Substitutions in a minibinder against an alphaproteobacterial DNA polymerase

The target is a DNA-directed DNA polymerase from Alphaproteobacteria, possibly a single domain of it.

Target sequence: MWRGTGPAPLIFRRLPPLTAPHELDQFVVVDLETTGFSPRTCQIIEVGALRVDLVTGEQASFSSFVRCDAPLPFHISRLTGISSDMLSEAPETHHVIAGLADFIRGLPIVAYNAGFDMSFLRSAAPEVFETHSVVCALQAARRYLKLPDYKLGTVARHFGVEQLHAHRALDDCRTTLSIFEGIRAISGRARG

Starting binder: DEYKEKYPDYDWDIKADPETNTGFVNINGDVPDDDLALELALVAAAVVAERENKRVKAVIVDVKPAPGPDGKEIIVEVNVIIDLEPLQ

Structure prediction before any mutation:
Amino acid sequence: MWRGTGPAPLIFRRLPPLTAPHELDQFVVVDLETTGFSPRTCQIIEVGALRVDLVTGEQASFSSFVRCDAPLPFHISRLTGISSDMLSEAPETHHVIAGLADFIRGLPIVAYNAGFDMSFLRSAAPEVFETHSVVCALQAARRYLKLPDYKLGTVARHFGVEQLHAHRALDDCRTTLSIFEGIRAISGRARG
Amino acid sequence: DEYKEKYPDYDWDIKADPETNTGFVNINGDVPDDDLALELALVAAAVVAERENKRVKAVIVDVKPAPGPDGKEIIVEVNVIIDLEPLQ
């Protein structure tokens, strides 16, 4: 039950429609580590991305910490293994996000729970990230699989995929890619 | 919880962080229109605020449309970004 003393500000946004997973042969998997859940009050601290061409087999990777001069919340440092010292030496947010945008090149973006990652990217560079096609691997997993839960590790295990260092951006991208490839195969069979 | 009984056709993933006073709720299912999506989002915000014993400061609601059974647009995902504040 709502318990506020007055109306809270609310923003309602309509995102672009979903693209079917099996239709994507070229895309970028993105994963972010952040200090919390809201881009209004929290920031990105690590970016990972994998650019993938399934036709040629070509892959490339992008990885960067993001400068954060404020102390990290204890639970974030423990969860990720990222220290404040690592972040104080990192490039500034706008530099990292510009590099990520150049790496993505307008390709479709794939992420696990993509609404989360995209909320931070659109806050950081709205003109850049408003126009990409976005596919959420979590939503796709829920659509095409029946599992007890849809945590990244649970879905990875369903496809026989080893989860590497959880909560590190590039390693989570690799796990997400493997899951997405599995879902693509299922999605193509359902259509055809 | 009462929200699962009232809205049994939806999958809810509810996250909150007491150190940053933030929450994120991902809701999946076939949502016929924006009015229901907003209703679900407000329930999500209320649930997070109650669990954290805090007040909602701001809410962002992102909806993801898709073609429905007869090509009519529906919503298939609702993401709710929640800023909280202490009750004071």

All structures and binding effects described here come from computation, and none has been measured.

The first mutant puts methionine in place of the binder's Val61 and ranks lower than the starting design, which remains the reference. Both residues, on the binder's third strand, pair their backbone with target Ile11 and Arg13 and rest against target Leu10 and Phe12. Binder Leu38 loses its contact with Phe12, however, suggesting that the longer side chain crowds a neighbor.

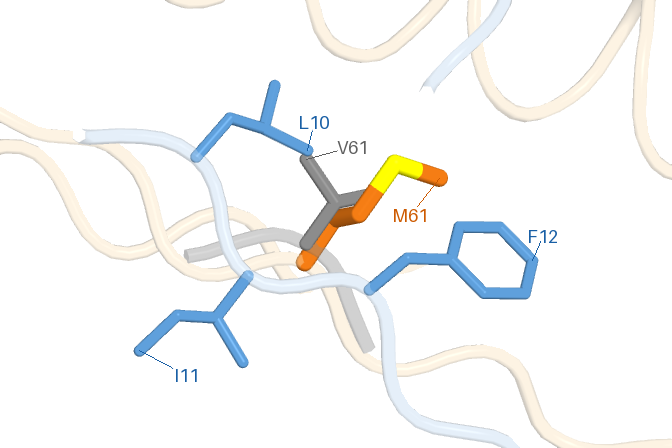
Methionine (orange) in place of Val61 (gray), with target Leu10, Ile11 and Phe12 in blue. The close-ups each come from a single predicted structure, whose polar contacts are dashed; the description keeps to bonds found in a majority of the models.

Lysine in place of Glu77, on the binder's fourth strand, is predicted to diminish binding greatly. The glutamate lies against target Gln139. Reversing the charge may be unfavorable here, but the mutant cannot be placed reliably on the target, so the cause is uncertain.

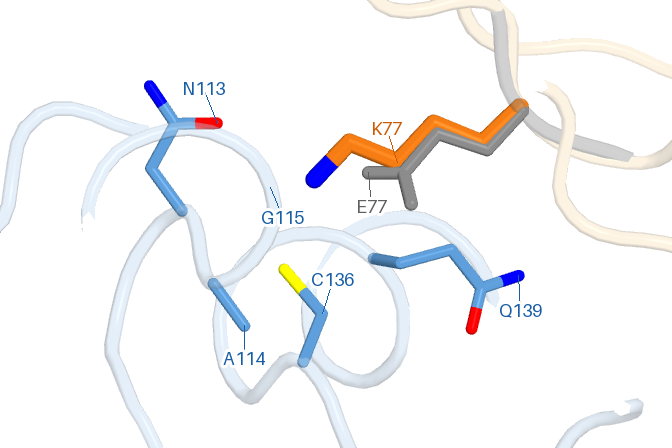
Lysine in place of Glu77, laid onto the reference pose, near target Asn113, Cys136 and Gln139.

With leucine in place of Phe24 on its second strand, the binder ranks far lower. The ring sits against target Phe37, Gly115 and Phe116, while leucine reaches the phenylalanines but misses the glycine. This aromatic patch probably suits a broad, flat ring better than a smaller, branched side chain.

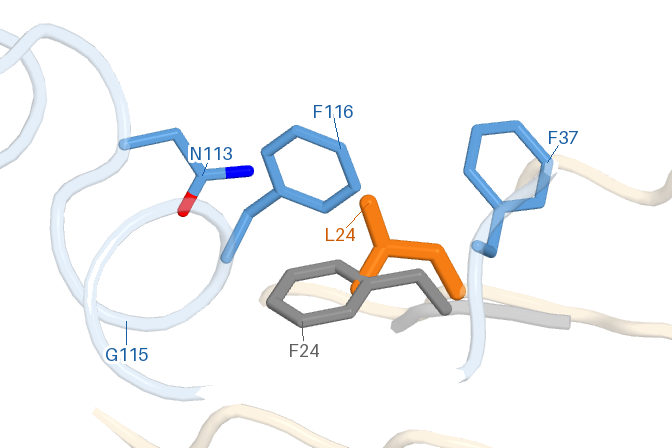
Leucine in place of Phe24, with target Phe37, Gly115 and Phe116.

Glutamine in place of the binder's Asn79 is predicted to destabilize the complex severely. The asparagine, on the fourth strand, only grazes target Asn113 and Gly115. There may be no room for a longer amide, although the mutant yields no dependable bound structure to check this against.

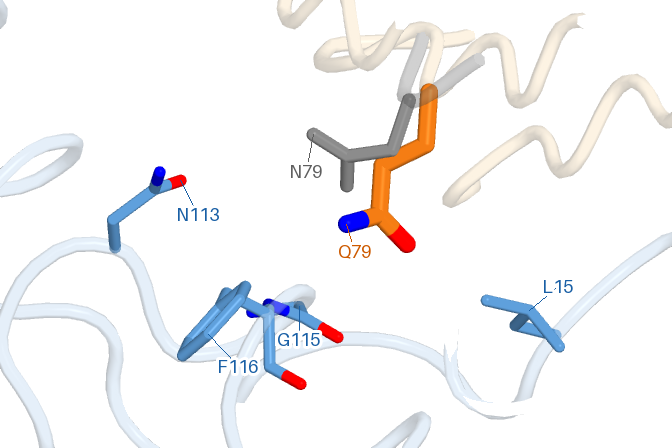
Glutamine in place of Asn79, with target Leu15, Asn113, Gly115 and Phe116.

On the same binder strand, phenylalanine in place of Ile81 is predicted to boost binding. Isoleucine touches target Ser38, whereas the ring reaches target Pro39, Phe116 and Ser119, plausibly covering more nonpolar surface. Nearby, binder Asp83 gains a hydrogen bond to target Thr41, binder Phe24 trades target Gly115 for Asn113, and binder Thr20 leaves target Cys42. This mutant becomes the reference.

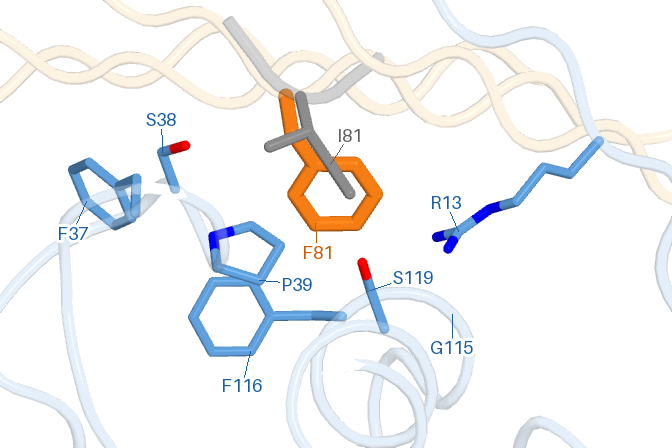
Phenylalanine in place of Ile81, with target Ser38, Pro39, Phe116 and Ser119.

Glutamate in place of Lys64, on the binder's third strand, ranks higher and is carried forward. It keeps the lysine's contact with target Leu18 and adds Leu15, while binder Pro65 settles against target Leu15 and Pro17. The gain may come from a closer fit at this end of the strand, since no new salt bridge appears.

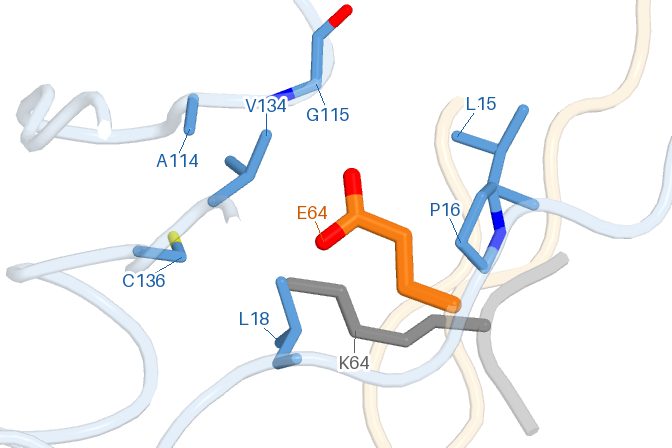
Glutamate in place of Lys64, with target Leu15, Pro16 and Leu18.

Glutamine in place of Asn26, on the binder's second strand, leaves the ranking about level and is not kept. Either amide forms a hydrogen bond with target Asn113. Shifts elsewhere may cancel out: for example, binder Ala58 meets target Pro9, but target Arg40 loses binder Ile60 and ends up near the like charge of binder Lys57.

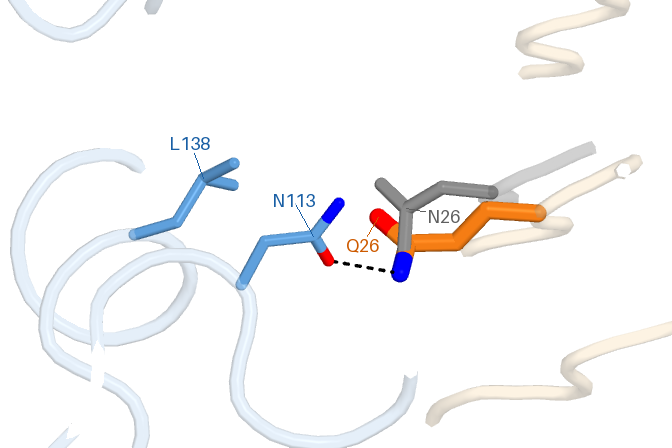
Glutamine in place of Asn26, with target Asn113 and Leu138.

Methionine in place of the binder's Phe81 is predicted to diminish binding, so phenylalanine stays. Methionine still reaches target Pro39 and Ser119 but loses Phe116, which supports the idea that contact between the rings matters. Among other changes, binder Glu19 loses a hydrogen bond to the backbone of target His75.

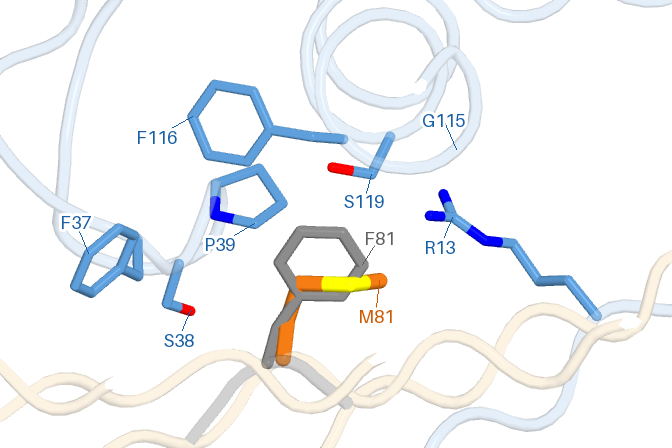
Methionine in place of Phe81, with target Pro39, Phe116 and Ser119.

A mutant with phenylalanine in place of binder Val61 ranks lower. The backbone pairing holds and the ring adds contact with target Ile11, but Ala37 and Leu38, on the binder's second helix, both lose target Phe12. As with methionine, extra bulk at this position seems to cost the helix some of its packing.

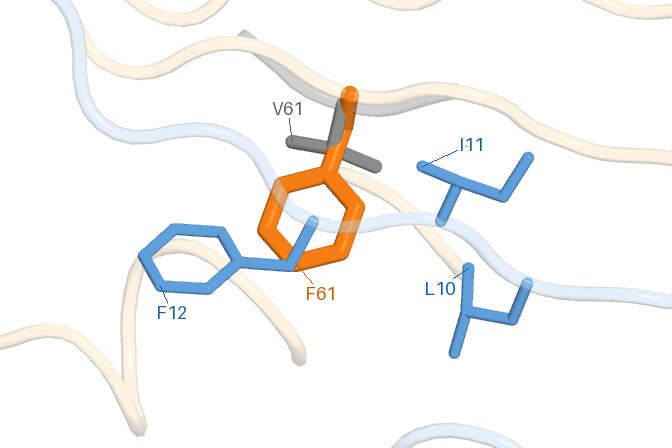
Phenylalanine in place of Val61, with target Leu10, Ile11 and Phe12.

Leucine in place of Asp62, on the binder's third strand, is predicted to destabilize the complex. Aspartate lies against target Arg13 and Leu15 and forms a salt bridge with the arginine. Leucine also touches target Arg14 and Gly115, but the wider contact apparently cannot make up for the lost charge pair.

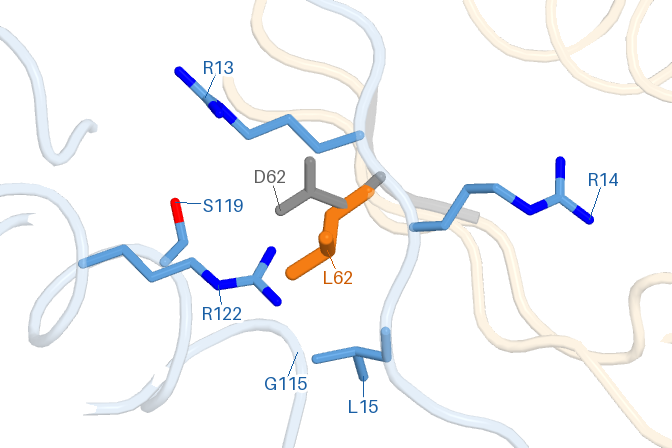
Leucine in place of Asp62, with target Arg13, Arg14, Leu15 and Gly115.

With glutamate in place of Asp11 on the binder's first strand, predicted binding is essentially unchanged. Aspartate just brushes target Arg142 and Tyr150, and the longer glutamate makes fuller contact with Arg142. That extra reach seems to be worth little, and the reference keeps aspartate.

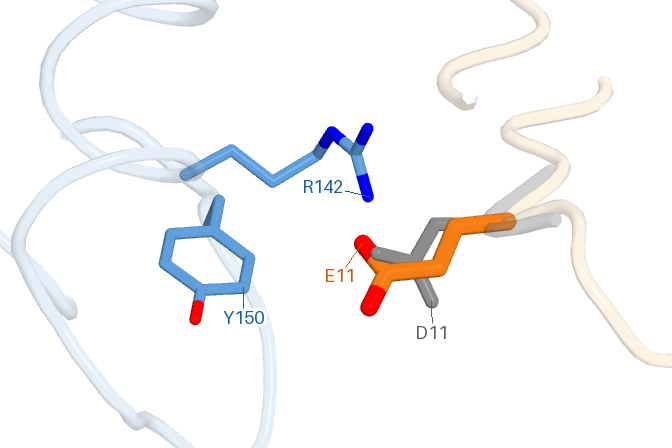
Glutamate in place of Asp11, with target Arg142 and Tyr150.

Valine in place of Ile82, on the binder's fourth strand, ranks about the same and is not adopted. Each has only a glancing contact with target Ser38, so trimming the side chain probably takes little from the interface.

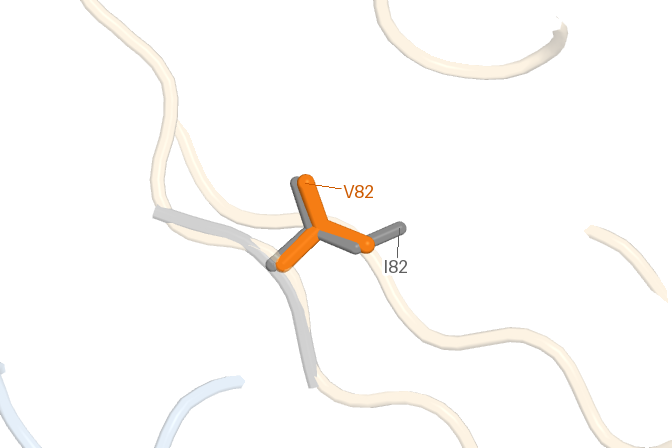
Valine in place of Ile82, with no target residue near enough to be drawn.

Tyrosine in place of Val63, on the binder's third strand, has no clear effect on predicted stability, and valine stays. The backbone bonds to target Arg13 and Leu15 persist, and the ring adds packing against Arg13 to that on target Phe12 and Arg14. Losses may offset this, as binder Leu38 and Val61 come away from target Leu10, and binder Pro65 from Leu15.

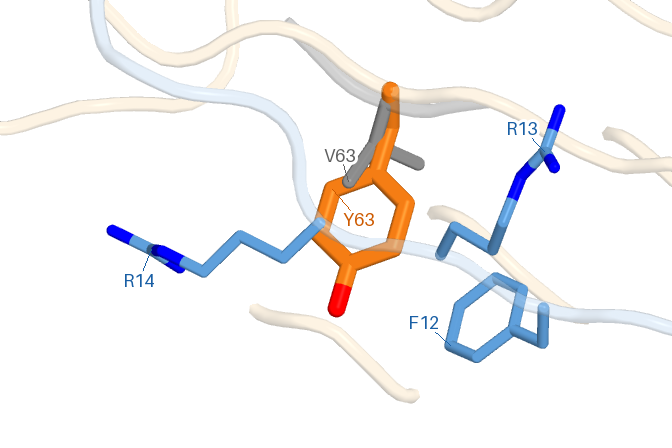
Tyrosine in place of Val63, with target Phe12, Arg13 and Arg14.

Tyrosine in place of the binder's Asp62 ranks lower than the reference. It stays against target Arg13 and Leu15 and reaches target Ser119, but forms no salt bridge. Leucine gives up the same interaction, so the negative charge beside Arg13 is probably what this position contributes.

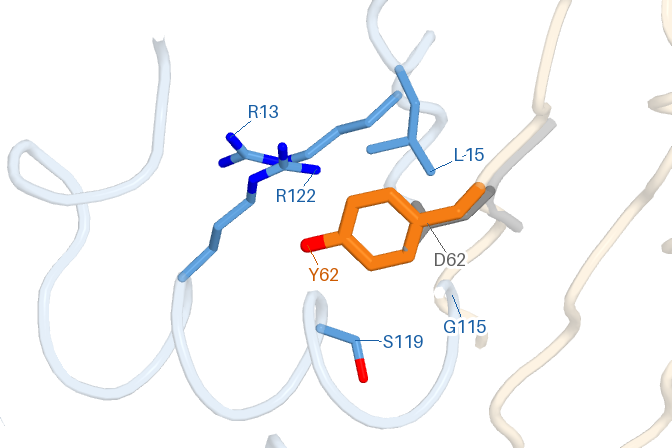
Tyrosine in place of Asp62, with target Arg13, Leu15 and Ser119.

Aspartate in place of Glu73, on the binder's fourth strand, is predicted to stabilize the complex and is kept. Glutamate forms a salt bridge with target Arg14, while the shorter aspartate gives that up and rests against target Pro17. This exchange does not readily explain the gain, although Arg14 still has a charged partner in binder Asp34.

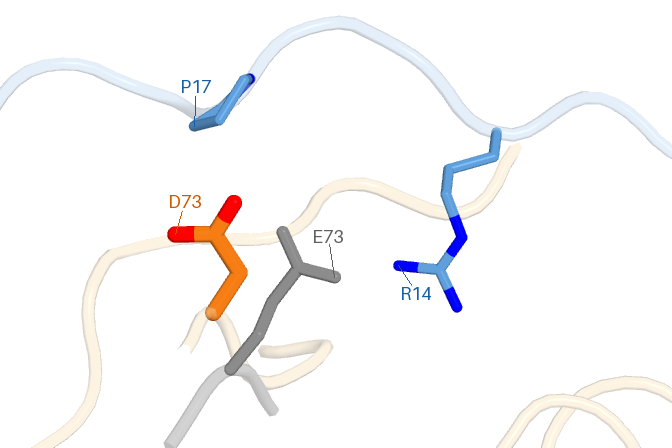
Aspartate in place of Glu73, with target Arg14 and Pro17.

The best design combines phenylalanine in place of Ile81, glutamate in place of Lys64 and aspartate in place of Glu73. It ranks far higher than the starting binder, and its interface is predicted with confidence.

Final binder: DEYKEKYPDYDWDIKADPETNTGFVNINGDVPDDDLALELALVAAAVVAERENKRVKAVIVDVEPAPGPDGKDIIVEVNVFIDLEPLQ

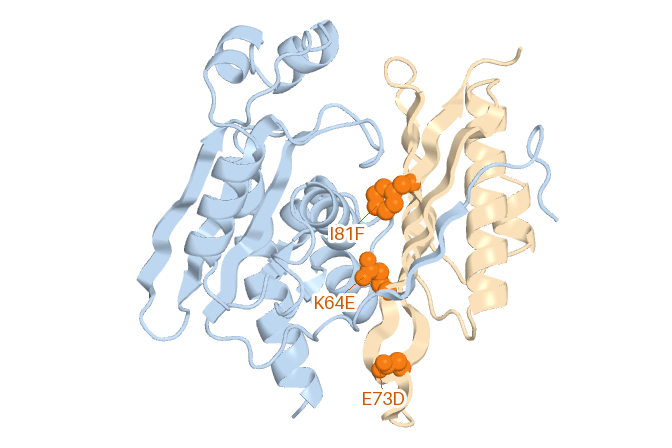
The whole final complex, with the target pale blue, the binder pale orange and the side chains that differ from the start as orange spheres.

The predictions favor a binder that pairs a strand with the target's backbone from Pro9 to Leu18, here through binder Val59, Val61, Val63 and Pro65. Along that strand they favor a compact valine at 61, which appears to leave room for binder Ala37 and Leu38 against target Phe12, an aspartate at 62 facing target Arg13, and glutamate over lysine at 64. On the target patch formed by Phe37, Pro39 and Phe116, they favor aromatic rings at binder positions 24 and 81. Binder Asp34 and Asp83 add modelled salt bridges to target Arg14 and Arg40, though neither is tested by substitution, and at binder position 73 the shorter acid ranks higher even without such a bridge.

The binder substitutions to avoid, by these predictions, are above all lysine at 77, glutamine at 79 and leucine at 24, followed by bulkier residues at 61, large uncharged ones at 62 and methionine for the ring at 81. Positions 11, 26, 63 and 82 each tolerate the substitution tried, without predicted benefit. A side chain that touches more of the target is not favored for that alone, particularly when its neighbors lose their own contacts.